Nanobody mutations against a TipAS antibiotic-recognition domain protein

Target, a TipAS antibiotic-recognition domain-containing protein from Macrococcus: MTEQQKFEAFKEEKLKDNEALYGDELREKYDEATLSKSHAHYRHLSQGLFNKAEDAERKMFELLSVMINENLDVSDSIGKEIFEYHKMWLEIMSGMYSAEYHRNLASLYVQDERFAQYYNERVEGSCERLSETILHYTK

Starting nanobody, numbered sequentially like the target: EVQLVESGGGLVQPGRSLTLSCAASGFIIGAFTTGWYRQAPGKQRELVAAINNDTTNYADSVKGRFTISRDNAKNSIYLQMNSLRPEDTALYYCAAELNLPLGVSYWGQGTQVTVSS

Predicted structure:
């Protein structure tokens, strides 16, 4: 199996893992080819772009940990870095960007426990601090 | 709180038209892939129509008869259903999907459409 084939299989597995979190109705919907247009951008990501996005998210979490542990304000320079890494991740993963879109996601992350758990399991308290940071820099 | 609220269902005669509406609150509907699903008694839920950005998809059984649209100013999507048939009878659900960072979906409670003479 080539490196490209391994990467494509990995992307498909990750999509299916995400579907398992949604329940049977979403799994059935995903299995239909017509619904895959909502995931078309993700499926066409090169390995290089995918790795860049994961690096950005990882760096974002490292900085969030520092912000939380040192009780830094979102206006600190580290807050700008957190914002820029999450923006980079979002631009790569979604293929689109606007400040309004980013603010909407930030607000949703704190309203939906599934997203809150995603962030807080990686770094405790990070969901709220990330949301606060994004809202600050998208005003 | 995230909500999707469908409206516009009812009893109609075959060959007539009906417009379903779905209003979203707690999120900006245009940032999501959104669509309509339906479930007839004793059948599995099926996709009817979806819209993401300006791209639309339709089930083969409704192509040419149904049209999905989105109004970002009203934070809503619509399903225009023309030339209705008895087999279109179902509970119609509005849904919105986001796959960043997790794939999640939000569903309405559904609105009943009954096509009967």
């Amino acid at each position: 199996m080539t490196e490209q084939q391994k990467f494509e299989a990995f992307k498909e597995e990750k999509l299916k893992d995400n579907e398992a979190l949604y329940g049977d109705e979403l799994r059935e919907k995903y299995d239909e080819a017509t619904l895959s247009k909502s995931h078309a951008h993700y499926r066409h990501l090169s390995q290089g772009l995918f790795n860049k996005a994961e690096d950005a998210e990882r760096k974002m979490f490292e900085l969030l940990s520092v912000m939380i542990n040192e009780n830094l304000d979102v206006s600190d320079s580290i807050g700008k870095e957190i914002f820029e890494y999450h923006k980079m991740w979002l631009e790569i993963m979604s293929g689109m960007y606007s400040a309004e879109y980013h603010r909407n996601l930030a607000s949703l992350y704190v309203q939906d426990e599934r997203f809150a758990q995603y962030y807080n399991e990686r770094v405790e308290g990070s969901c709220e601090r990330l949301s606060e940071t994004i809202l600050h820099y998208t005003k | 709180e995230v909500q999707l609220v469908e409206s516009g269902g009812g009893l109609v005669q075959p060959g007539r038209s009906l417009t379903l509406s779905c209003a979203a609150s707690g999120f900006i509907i245009g940032a999501f892939t959104t669509g309509w699903y339906r479930q007839a008694p004793g059948k599995q839920r099926e996709l009817v129509a979806a819209i993401n950005n300006d791209t639309t998809n339709y089930a083969d059984s409704v192509k040419g008869r149904f049209t999905i649209s989105r109004d970002n100013a009203k934070n809503s999507i619509y399903l225009q259903m023309n030339s209705l048939r008895p087999e279109d009878t179902a509970l119609y659900y509005c849904a919105a999907e986001l796959n960043l960072p997790l794939g999640v979906s939000y569903w309405g409670q559904g609105t009943q459409v009954t096509v009967s003479s």

All structures and effects on binding here are a computer model's best guesses, and none has been measured.

What would you expect L102V to do to the starting nanobody's binding?

Prediction: Probably strengthen it greatly. V102, in the CDR3 loop, rests against target F115 and Y118. The shorter hydrophobic side chain may fit these rings better, though the start has no reliable pose for comparison. This design becomes the reference, on which further mutations are made.

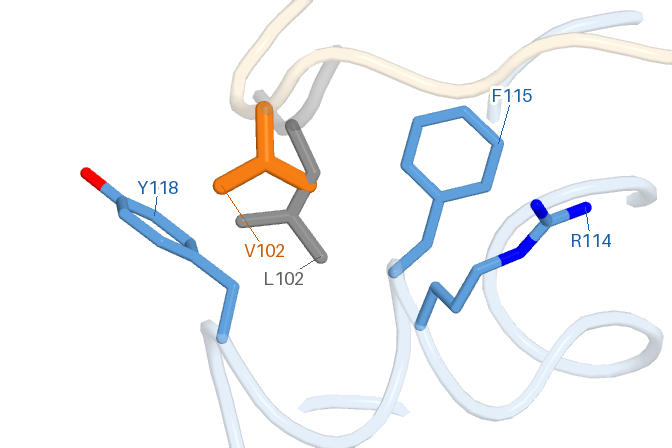
L102V near target R114, F115 and Y118, with the old side chain gray, the new one orange and target residues blue. The close-ups each come from a single predicted structure, whose polar contacts are dashed; some don't hold up in repeat predictions, and the text doesn't count them.

Does A31L+S105E tend to improve or spoil binding?

Prediction: It tends to spoil it badly. In CDR1, residue 31 trades target Y101 for E100 and N104, while binder residue 105 still only grazes target R114. The nanobody shifts, losing contacts with target L105 and H39. Either mutation could be responsible.

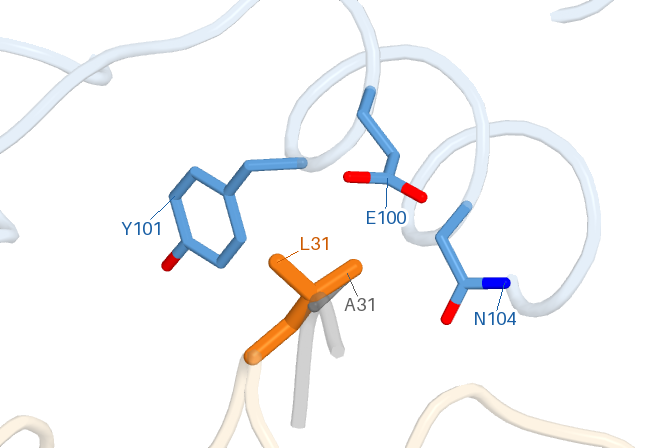
A31L beside target E100, Y101 and N104.

How does the L98I design bind compared with the reference?

Prediction: About as well, so the reference stays. Residue 98 keeps target F115 and exchanges target L105 for L108. As the pose moves, binder F32 gains target Y101, N104 and L105, while binder N99 loses target H39. These changes may cancel out.

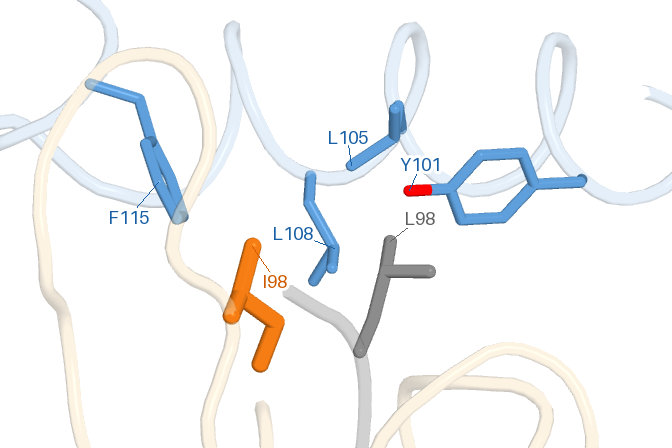
L98I among target Y101, L105, L108 and F115.

For binding, is P101A an upgrade or a downgrade?

Prediction: A large downgrade. Binder P101 nestles among target W89, Y109, F115, Y118 and Y119, and with alanine no convincing complex forms. Proline's ring probably both fills this aromatic pocket and stiffens the loop.

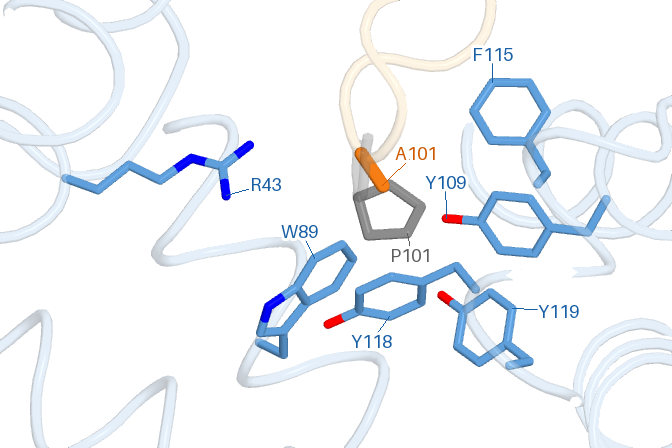
P101A amid target W89, Y109, F115, Y118 and Y119.

What, if anything, should I28N+T33Y do to binding?

Prediction: Probably nothing, and neither mutation is kept. Residue 28 retains target N104 but loses E100, and the new tyrosine reaches target K37, where threonine had no lasting partner. The shifted nanobody gains target L90 and gives up L108, apparently an even trade.

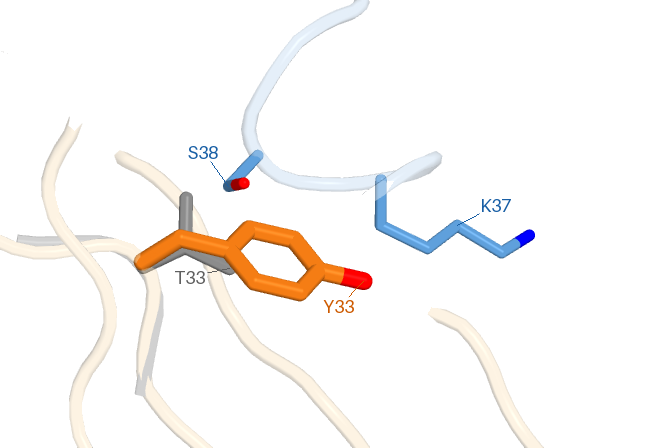
T33Y beside target K37 and S38.

Is T56I+V104F likely to improve binding or spoil it?

Prediction: To spoil it severely. Residue 56 has no stable contact either way. Residue 104 adds target Y22 to R114 and F115, but the pose changes, costing contacts with target L108 and H39 and a hydrogen bond from the binder's L100 backbone to target Y109. The bulky ring may displace the loop, although it is not tested alone.

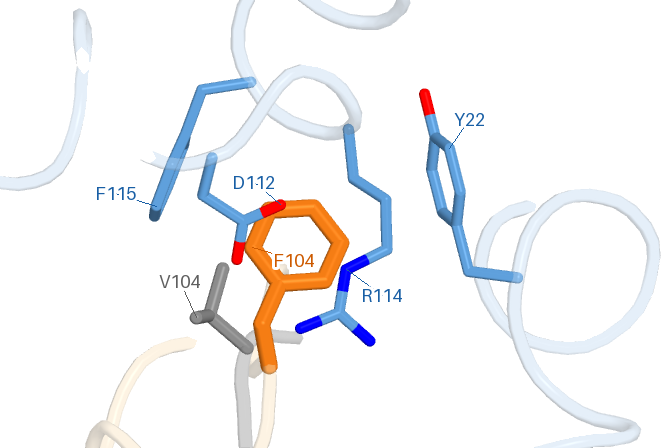
V104F near target Y22, R114 and F115.

Compared with the reference, how does A31L+L98I bind?

Prediction: More tightly, making it the new reference. Binder L31 spans target E100, Y101 and N104, where alanine met only Y101, and I98 again swaps target L105 for L108. The repositioned nanobody loses target H39, but its F32 gains target Y101 and N104, and its E1 backbone hydrogen-bonds to target Q111. Since L98I alone is neutral, the larger residue at 31 appears to help, at least alongside I98.

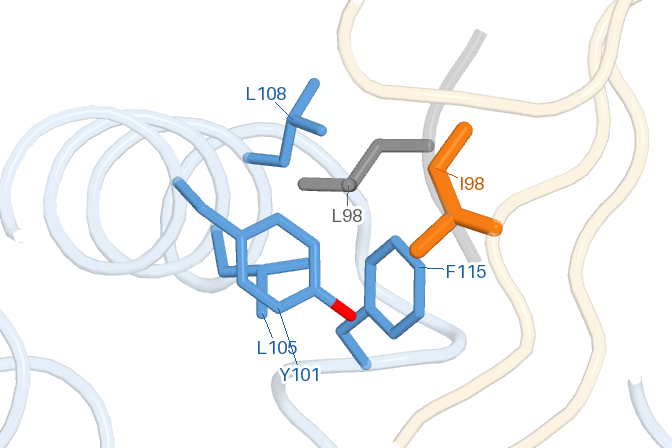
L98I with target Y101, L105, L108 and F115.

Is N99Q+V102Y a step up or down for binding?

Prediction: A step down. Binder N99 hydrogen-bonds to target S38, whereas the longer glutamine merely brushes S36. In the altered pose, residue 102 keeps target Y118 and hydrogen-bonds to the target's R114 backbone, but leaves Y22 and F115. Either replacement may be too long for its site.

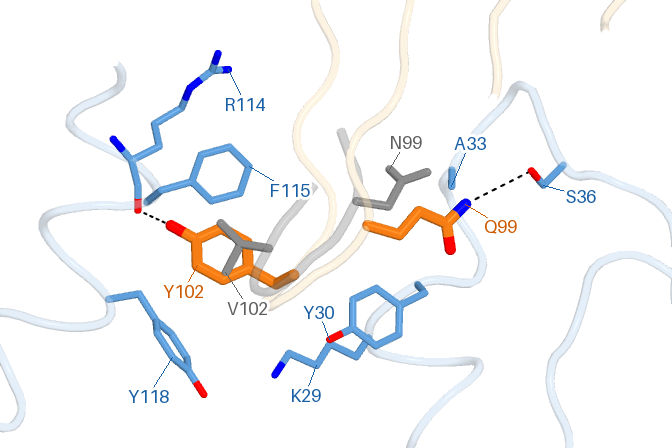
V102Y and N99Q near target S36, R114, F115 and Y118.

What effect on binding would you expect from I98P?

Prediction: Probably a drastic weakening. Binder I98 lies against target L108 and F115, and the proline design cannot be placed reliably. Proline restricts the backbone and removes its amide hydrogen, which may distort CDR3 here.

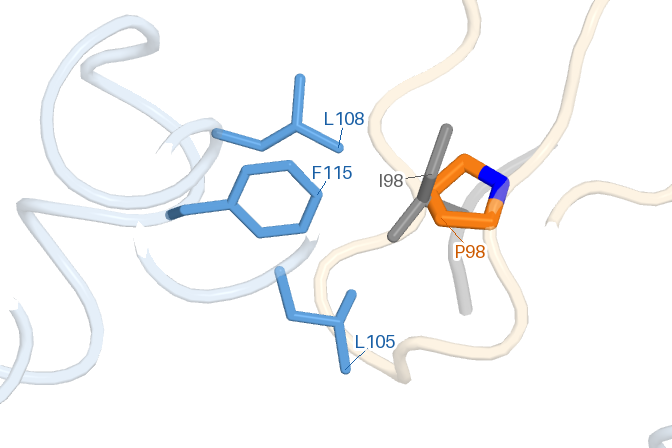
I98P beside target L105, L108 and F115.

Does L31H+P101A tend to help or harm binding?

Prediction: It tends to harm it greatly. Binder L31 covers target E100, Y101 and N104, and P101 occupies the aromatic pocket; replacing both leaves no trustworthy pose. P101A alone does similar damage in an earlier design, so little can be inferred about histidine.

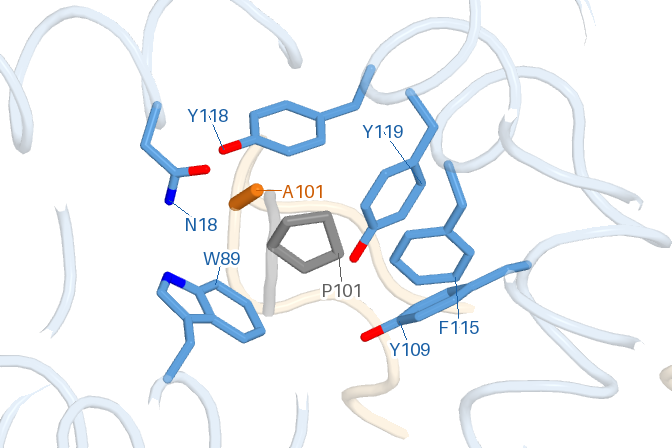
P101A with target W89, Y109, F115, Y118 and Y119.

How does I28A+G103R bind relative to the reference?

Prediction: More tightly, and both mutations carry forward. Residue 28 gives up packing against target E100 and N104 but keeps its backbone hydrogen bond to N104. Residue 103 exchanges a backbone hydrogen bond to target N18 for contact with Y22, and binder N99 settles against target S38. Arginine's long side chain may suit the tyrosine ring, but the two mutations' contributions cannot be separated.

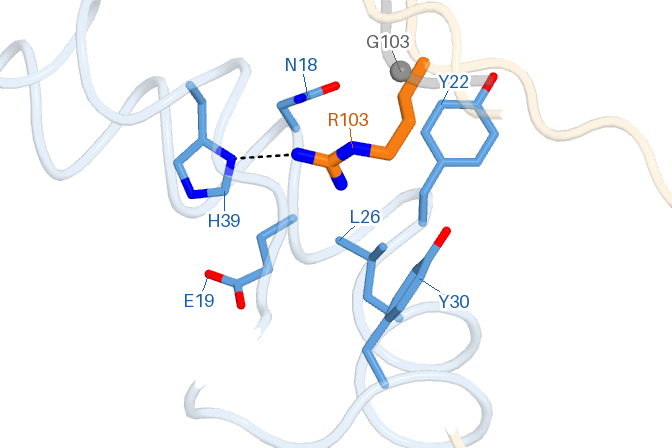
G103R near target N18, Y22, L26 and Y30.

Would T55V+R103K upgrade or downgrade binding?

Prediction: Neither; it is a sideways move, and the reference stands. Residue 55 lets go of target K37, residue 103 moves from target Y22 to Y30, and binder N99 loses its packing against target S38 as the pose shifts. Lysine, also long and positive, may stand in for arginine here.

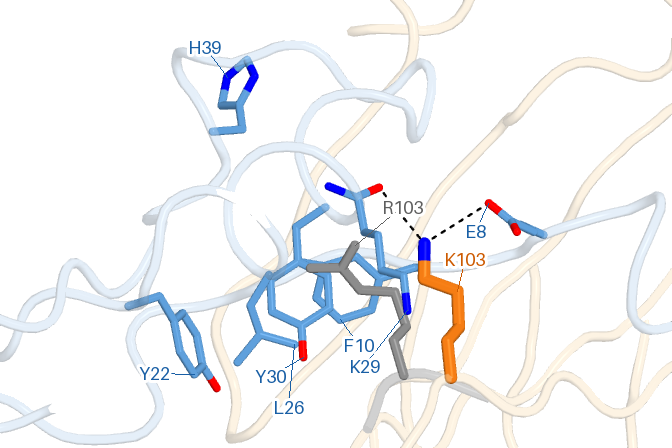
R103K near target Y22, L26 and Y30.

What is N57K+N99S likely to do to binding strength?

Prediction: Probably weaken it. Residue 57 goes from skimming target A33 and T34 to lying against Y30 in a changed pose. Residue 99 loses its hydrogen bond and packing with target S38. Together with the glutamine design, this suggests that asparagine's length suits the site, though neither replacement is tested alone.

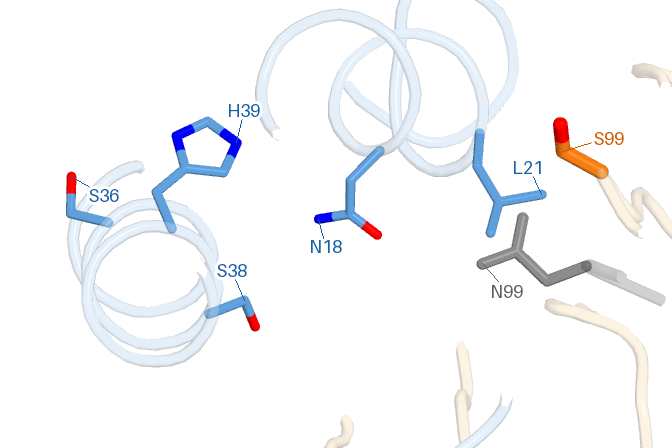
N99S beside target S36, S38 and H39.

Should N53L+I98M improve or spoil binding?

Prediction: It should spoil it markedly. Residue 53 has no consistent partner before or after, while residue 98 loses target L108 and F115. The nanobody moves, separating its F27 from target L108 and breaking hydrogen bonds to target Q111 and N104. Flexible methionine may anchor the loop less well than branched leucine or isoleucine, though N53L could contribute.

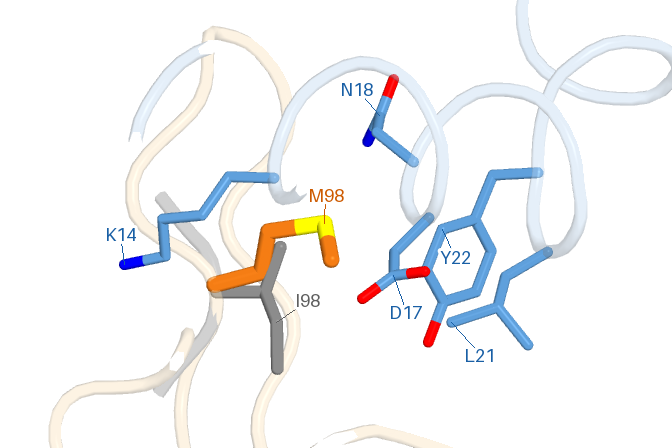
I98M with target K14, D17, N18, L21 and Y22.

How does binding by P101G+S105E compare with the reference?

Prediction: It is far weaker. Glycine only grazes target W89 and Y118 in the pocket proline filled. Binder E105 gains a backbone hydrogen bond to target R114, but the new pose loses the bond to target Y109 and packing against S38. The emptied pocket is a likely cause, although both designs carrying S105E fare badly.

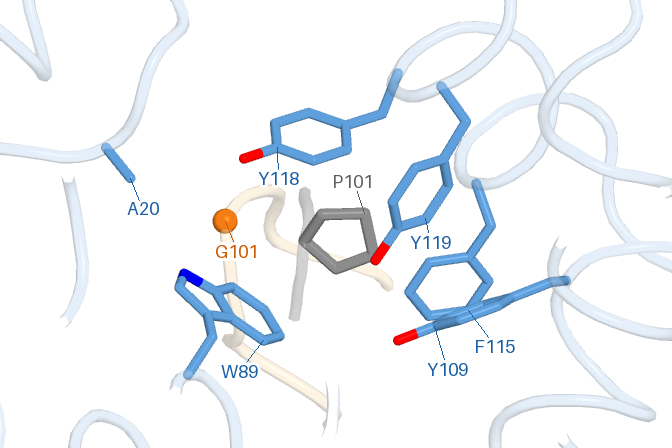
P101G amid target W89, Y109, F115, Y118 and Y119.

Is L31V+P101S an upgrade or a downgrade for binding?

Prediction: A steep downgrade. No dependable pose remains once L31, against target E100, Y101 and N104, and P101, in the aromatic pocket, are replaced. Small, polar serine presumably substitutes poorly for proline's ring; valine's share is unknown.

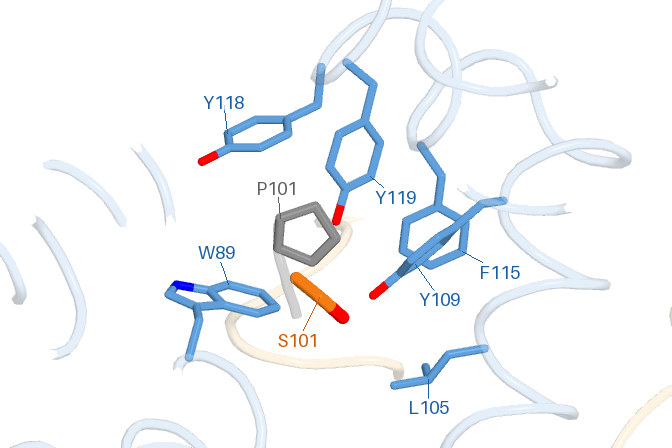
P101S among target W89, Y109, F115, Y118 and Y119.

What would you expect V102P+R103K to do to binding?

Prediction: Probably weaken it. Proline keeps valine's contacts with target F115 and Y118, but residue 103 loses target Y22 and finds no replacement. Hydrogen bonds to target Q111 and Y109 disappear, as does binder I98's contact with target L108. Since R103K is tolerated alongside T55V, strain from a second consecutive proline is a plausible cause.

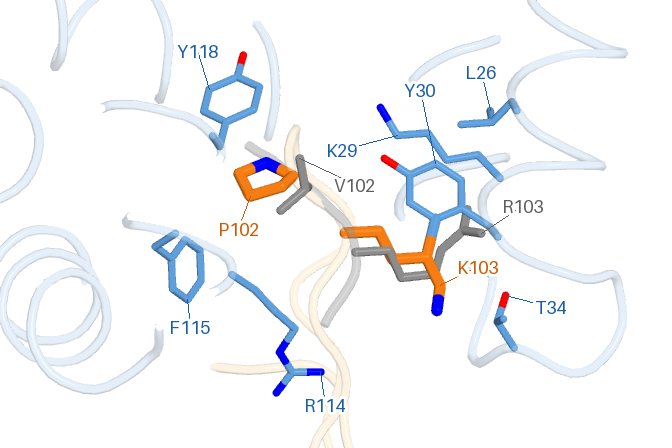
R103K and V102P near target Y30, R114, F115 and Y118.

Does F27A tend to improve binding or spoil it?

Prediction: It tends to spoil it badly. Binder F27 leans on target L108, and the alanine design has no credible pose. The ring may provide a hydrophobic anchor, support the shape of CDR1, or both.

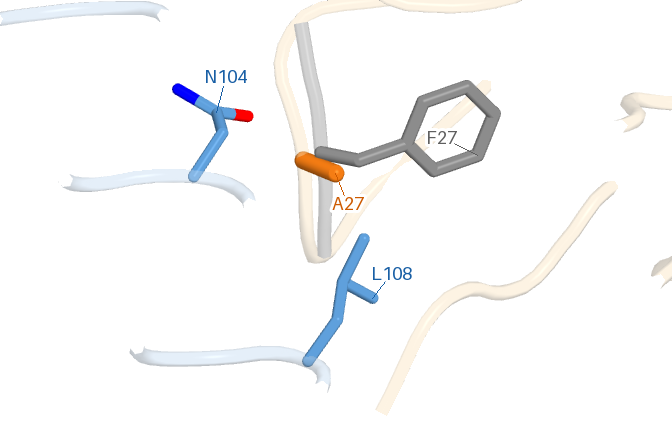
F27A beside target N104 and L108.

The best design overall is I28A+A31L+L98I+L102V+G103R, predicted to bind far better than the start: EVQLVESGGGLVQPGRSLTLSCAASGFAIGLFTTGWYRQAPGKQRELVAAINNDTTNYADSVKGRFTISRDNAKNSIYLQMNSLRPEDTALYYCAAEINLPVRVSYWGQGTQVTVSS

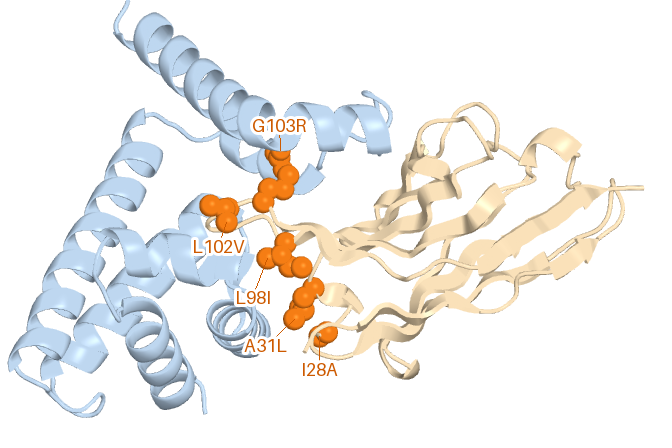
The final complex, with the target pale blue, the binder pale orange and side chains that differ from the start as orange spheres.

What does this target want from a binder?

The predictions favor a compact, hydrophobic CDR3 against the target's helices. Binder P101 fills the pocket of target W89, Y109, F115, Y118 and Y119. Beside it, binder L100 meets target W89, M93 and S94, and valine at 102 is preferred to leucine. Leucine or isoleucine suits binder position 98, asparagine at 99 supplies a hydrogen bond to target S38, and a long, positive side chain is accommodated at 103. In CDR1, they favor aromatic F27 and F32 and leucine at 31 along the target helix from E100 to L108, while binder residue 28 can be small because it bonds through its backbone.

The predictions argue most clearly against removing the rings of binder P101 or F27, or putting proline at 98. Less certainly, because these mutations come in pairs, they disfavor methionine at 98, glutamine or serine at 99, tyrosine or proline at 102, phenylalanine at 104 and glutamate at 105.